Interviewer: What surface does the binder cover on this target, a bacterial zinc-dependent peptidase?

Designer: A patch of helices, loops and strands, mixing hydrophobic and charged side chains. All structures and binding effects here are computed, and none has been tested experimentally.

Interviewer: The target sequence is: MKKFKILIFLLCEINDKALAELKSHLQNVFGLDVEVTSHSVDLSFAYNERRKQYSGEEILRKAEKNKRNSHEKWLLIADVDLYSDGLNFIFGLANPYSGVSIISLTRLRQQFYGKPENEKLFIERLKKEATHELGHLFYLGHCMDKKCVMHFSNSLYDTDVKSDYFCERCQKLLFNMKT

The starting minibinder, with 63 residues, is: MLKMLLSMSLEEIKKFLKENAKDQDAYIEIMIKIIEEGEDDEDFEEVDYILAKIIYIYDSYMA

Predicted structure:
Amino acid sequence: MKKFKILIFLLCEINDKALAELKSHLQNVFGLDVEVTSHSVDLSFAYNERRKQYSGEEILRKAEKNKRNSHEKWLLIADVDLYSDGLNFIFGLANPYSGVSIISLTRLRQQFYGKPENEKLFIERLKKEATHELGHLFYLGHCMDKKCVMHFSNSLYDTDVKSDYFCERCQKLLFNMKT
Amino acid sequence: MLKMLLSMSLEEIKKFLKENAKDQDAYIEIMIKIIEEGEDDEDFEEVDYILAKIIYIYDSYMA
């Protein structure tokens, strides 16, 4: 039986409560060990001056060079505004070939939108986006159920209306992956 | 199914999925079958490779 683990790589500072709740949530929904490490990295190599955003693909590509095994599933957490080619922005990105994913905290905060800080809402959004990208690393595609965490979020509203857990269909596939 | 898909080009896999995974239920059953075949033969790396390929293809036509 192949045993997986989830590694969270912190590329930024994150509220201790938010991190604790995220770690607990991921351990619960995946049923796997979650380890957290901090890593100081200069992301300027991924910066697009015209967009004033960072390429998710370039960040993933660089991180993948350091990955040595297939039983680890990596989640990078950054606090920079991300884009992917063809999109105005992304909340996250995953590469199932490498087992590496990234999410950005930037657009999950009310402050990005000029609104008062809301820690509870931030943590809810963080859990949903992290679960979504890691789901891709376990080969879950986008789900048609708007309440499933694997439903595609084209906007923050889409993230806010979906749940932070997998629907029964997605759980069926995930279970087969772990066993 | 696993050995068949491993022998296919990207275009052949795309055609296979368009014909056999027309909805989410069909997609999930195909993925589960691939996993089960890999467990029987202990071809875990090959399973991971083909599943990654399929998820990229599936999301492209479901999006």

Each candidate is compared with the parent, the best design so far. What does E29→K do to binding?

Designer: It is predicted to impair binding. The edit reverses a charge on binder helix 3, but neither version can be placed reliably on the target, so contacts offer no explanation.

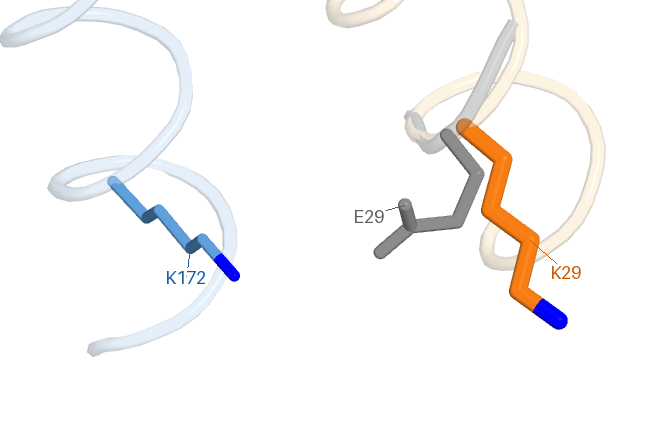
E29→K near target K172, with the old side chain in gray, the new one in orange and target residues in blue. Only one of the repeated predictions is pictured each time, with dashes for its possible hydrogen bonds; the text follows the consensus of the predictions, so the two can differ.

Interviewer: Does Y56→L weaken or strengthen binding?

Designer: It weakens predicted binding. Binder helix 4 trades an aromatic ring for a smaller aliphatic group. The pose is uncertain before and after, so the cause is unclear.

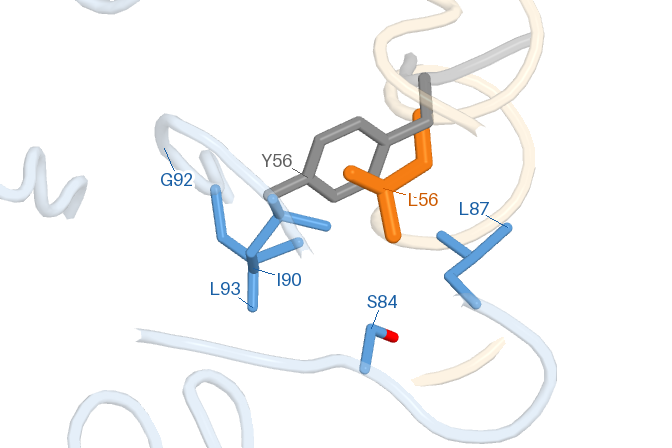
Y56→L, with the old binder laid onto the new pose, near target S84, L87, I90, G92 and L93.

Interviewer: My colleague thinks I28→F binds more poorly than the parent. Is that true?

Designer: Yes, according to the prediction. It adds a bulky ring to helix 3, again with no dependable pose to interpret. The starting design remains the parent.

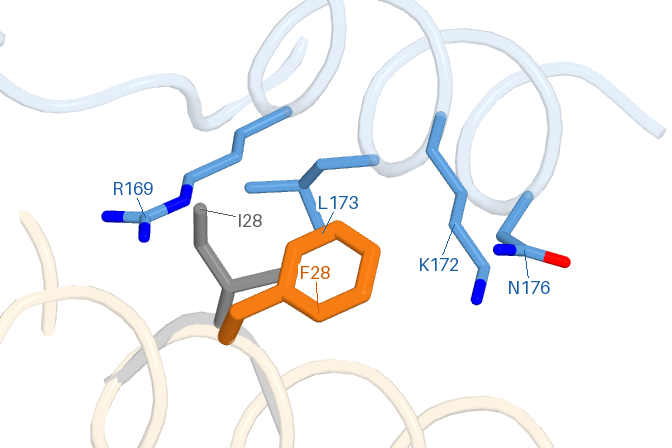
I28→F near target R169, K172, L173 and N176.

Interviewer: How does Q24→Y affect the favourability of binding?

Designer: Predicted favourability goes up, and a well-defined pose emerges. On helix 3, the new tyrosine hydrogen-bonds to the backbone of target G141 and rests against G141, H142, C143, R169 and C170. A broad ring with a polar tip probably anchors the binder in a way flexible glutamine cannot. This candidate becomes the parent.

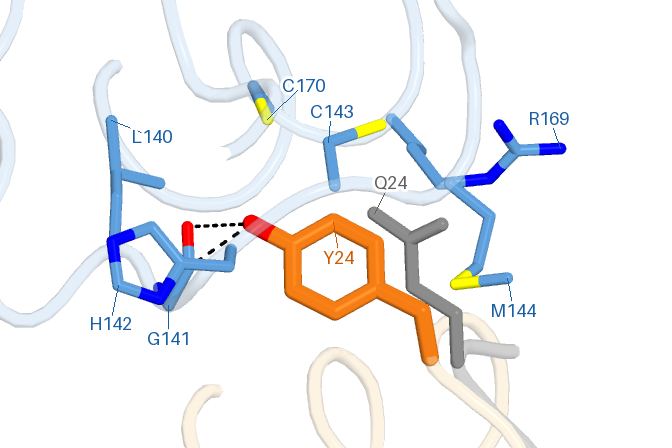
Q24→Y amid target L140, G141, H142, C143, M144, R169 and C170.

Interviewer: Help me understand how D25→E affects recognition of the target.

Designer: Predicted recognition suffers badly. Binder D25, next to that tyrosine, lies against target R169 and forms a salt bridge with it. Glutamate keeps the charge, yet the pose becomes uncertain, which suggests that the shorter reach matters.

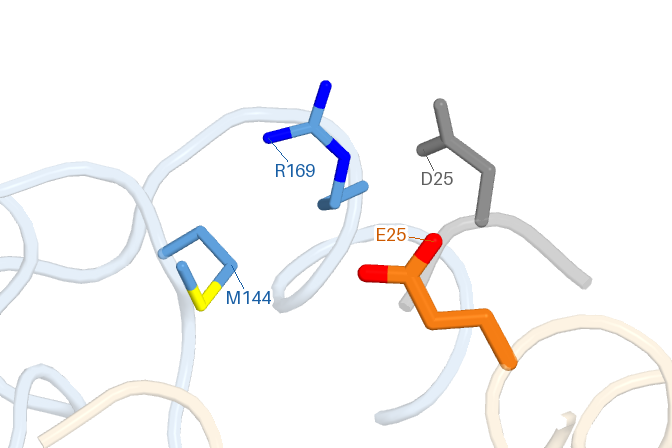
D25→E, laid onto the parent's pose, near target M144 and R169.

Interviewer: Is binding enhanced by M31→F?

Designer: No, it is greatly diminished in the prediction. M31, on helix 3, touches target L173, whereas the phenylalanine version finds no reliable placement. Flexible methionine may fit where a rigid ring cannot.

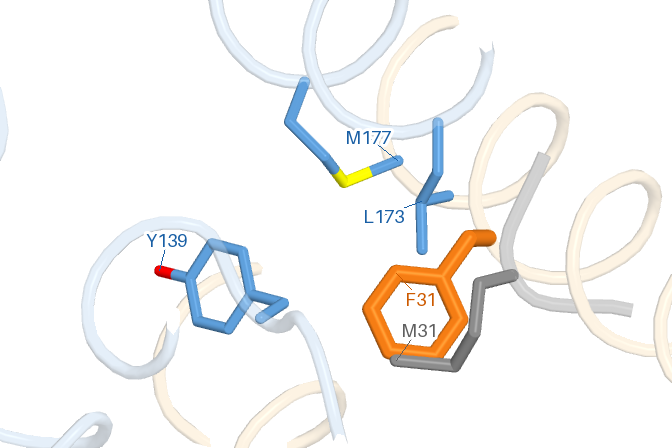
M31→F near target Y139, L173 and M177.

Interviewer: Explain what Y27→G does to binding.

Designer: It severely impairs predicted binding. Binder Y27 hydrogen-bonds to the backbone of target Y139, and with glycine the pose is no longer clear. Removing the side chain probably costs that bond and may also loosen helix 3.

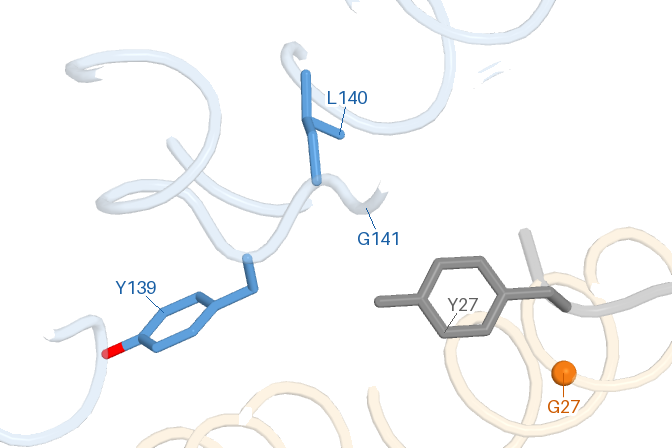
Y27→G near target Y139, L140 and G141.

Interviewer: Does Y24→L strengthen or weaken binding?

Designer: It weakens predicted binding sharply. Leucine has neither the hydroxyl to bond with target G141 nor the flat ring to lie against its neighbours, and the pose turns uncertain. With both glutamine and leucine behind tyrosine, polarity or hydrophobicity alone seems insufficient.

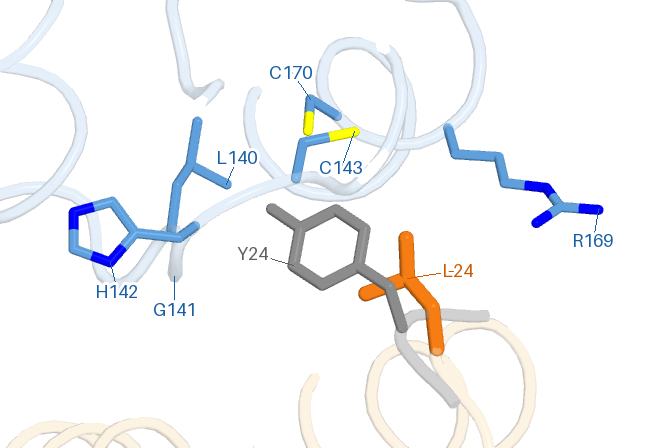
Y24→L amid target L140, G141, H142, C143, R169 and C170.

Interviewer: Is my colleague right that D48→E binds more poorly than the parent?

Designer: No, it is predicted to bind more strongly. On helix 4, D48 forms a salt bridge with target K2. Glutamate pairs with target K73 instead, hydrogen-bonds to S70 and Y139, and leans on F4 and Y139. The extra length seems to bring a richer site within reach.

Elsewhere, binder F44 meets target M177 and binder A52 meets target Y139, though binder E29 loses a salt bridge with target K172. The edit is carried forward alongside Y24.

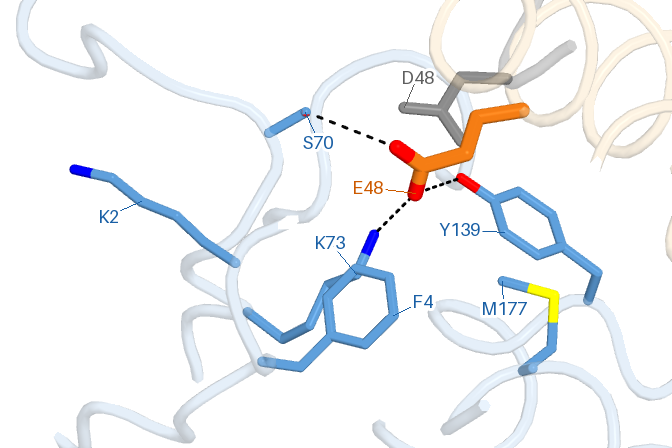
D48→E among target K2, F4, S70, K73, Y139 and M177.

Interviewer: What happens to the favourability of binding with L51→H?

Designer: It goes down steeply in the prediction. L51, on helix 4, sits against target Y139 and M177, while histidine leaves the binder's placement in doubt. A polar ring probably suits this hydrophobic spot poorly.

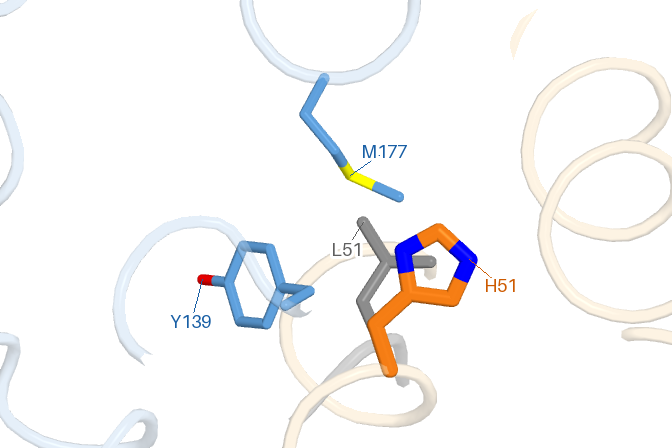
L51→H near target Y139 and M177.

Interviewer: How well does the binder recognise the target after A52→V?

Designer: Much less well, by the prediction. Binder A52 nestles against target P96, Y97 and Y139, and with valine no dependable pose remains. There may be room for little more than a methyl group, and valine is also less suited to a helix.

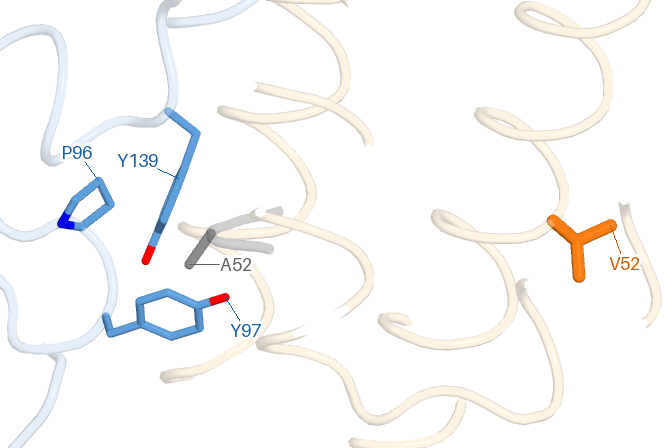
A52→V, laid onto the parent's pose, near target P96, Y97 and Y139.

Interviewer: Does K53→F enhance binding?

Designer: No, predicted binding is strongly diminished. The lysine on helix 4 lies along target Y97, which phenylalanine only grazes. Binder Y24 also loses contact with target H142, although binder E29 regains its bridge to target K172. A flexible chain may follow Y97 better than a stiff ring does.

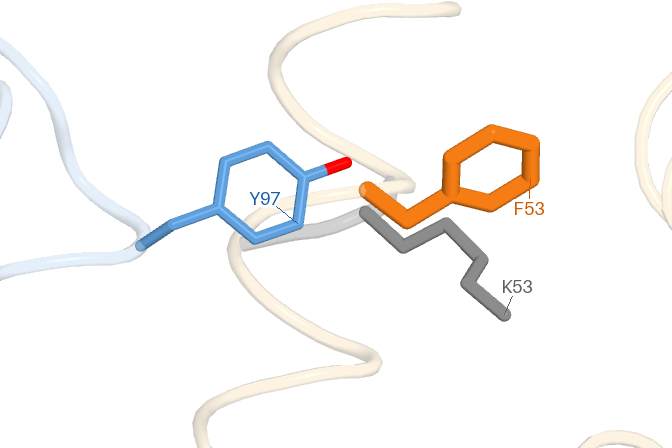
K53→F beside target Y97.

Interviewer: What does I28→Y do to binding?

Designer: It is predicted to impair binding heavily. In this parent, I28 rests on target L173, and tyrosine makes the pose unreliable. Phenylalanine also loses out here in the starting design, so aromatic bulk is the likely problem.

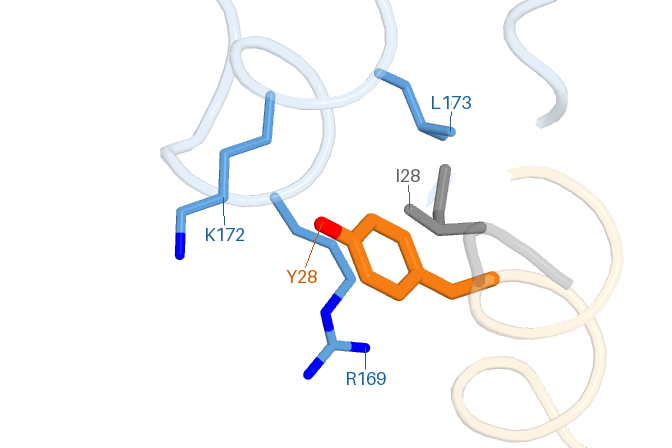
I28→Y near target R169, K172 and L173.

Interviewer: Is binding weaker or stronger with L51→F?

Designer: Far weaker, in the model. Phenylalanine keeps leucine's contacts with target Y139 and M177, but neighbouring binder A52 loses its contact with Y139. That small change hardly explains such a drop. Taken with histidine, it suggests that shape matters and either ring fits less well than leucine.

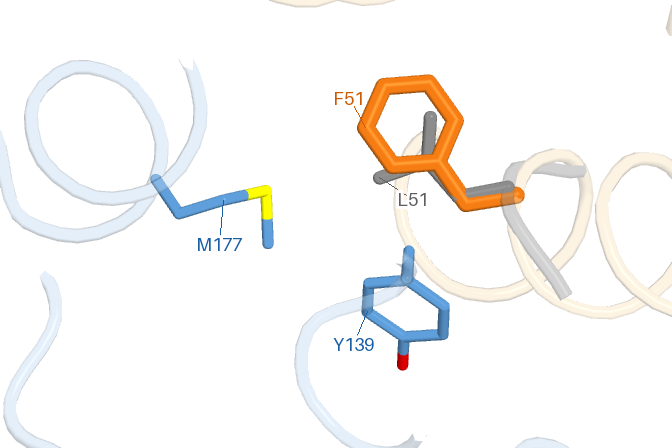
L51→F against target Y139 and M177.

Interviewer: My colleague expects I32→L to bind more poorly than the parent. Does it?

Designer: Yes, the prediction agrees with your colleague. Both side chains reach from helix 3 to target K172, L173 and N176, but with leucine, binder Y24 loses its packing against target G141 and H142. The different branching may nudge the helix and disturb that anchor.

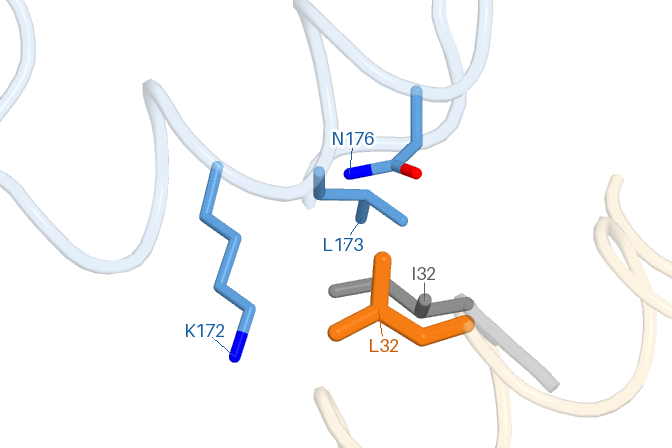
I32→L against target K172, L173 and N176.

Interviewer: How is the favourability of binding affected by I55→L?

Designer: It rises greatly in the prediction. On helix 4, isoleucine touches target P96, H136, Y139, L140 and G141, while leucine keeps only P96 and Y139. The gains lie elsewhere: binder D59 hydrogen-bonds to target H142, binder M62 makes a backbone-to-backbone hydrogen bond with target A94, and binder E29 recovers its salt bridge with target K172.

Leucine may let the helix and the tail beyond it settle better, so a residue can touch less while the whole interface improves. This edit is kept.

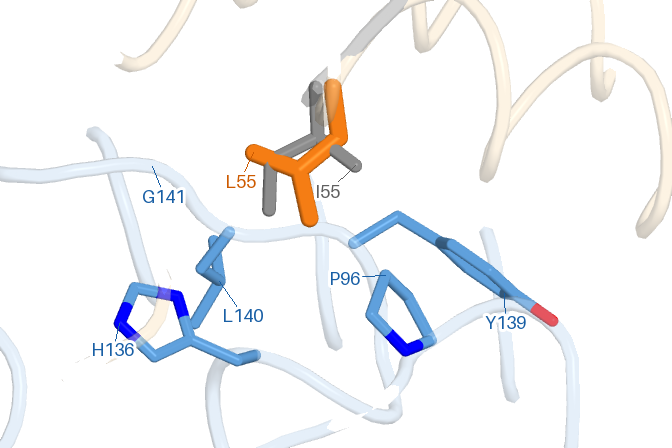
I55→L near target P96, H136, Y139, L140 and G141.

Interviewer: Which design comes out best?

Designer: The one combining Q24→Y, D48→E and I55→L. It has a well-defined modelled interface and is predicted to bind far better than the start.

Its sequence is: MLKMLLSMSLEEIKKFLKENAKDYDAYIEIMIKIIEEGEDDEDFEEVEYILAKILYIYDSYMA

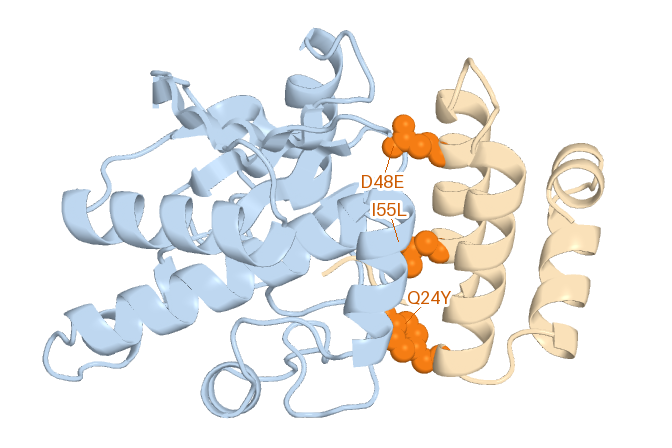
The final complex, with the target in pale blue, the binder in pale orange and side chains that differ from the start as orange spheres.

Interviewer: What does this target want from a binder?

Designer: On helix 3, the predictions favor tyrosines at 24 and 27, bonding to the target backbone at G141 and Y139, and a short aspartate at 25 for target R169. They favor non-aromatic hydrophobic side chains around target L173, namely binder I28, M31 and I32. Binder E29 pairs with target K172.

On helix 4, they favor glutamate at 48 to reach target S70, K73 and Y139, leucines at 51 and 55 and a small alanine at 52 against Y139, and lysine at 53 along target Y97. The binder's tail adds hydrogen bonds to target A94, H132 and H142, though no edit probes it directly.

They argue against rings at binder positions 28, 31, 51 and 53, extra bulk at 52, and giving up either anchoring tyrosine. Even conservative swaps need judging site by site: aspartate to glutamate is favored at 48 but not at 25, and isoleucine to leucine at 55 but not at 32.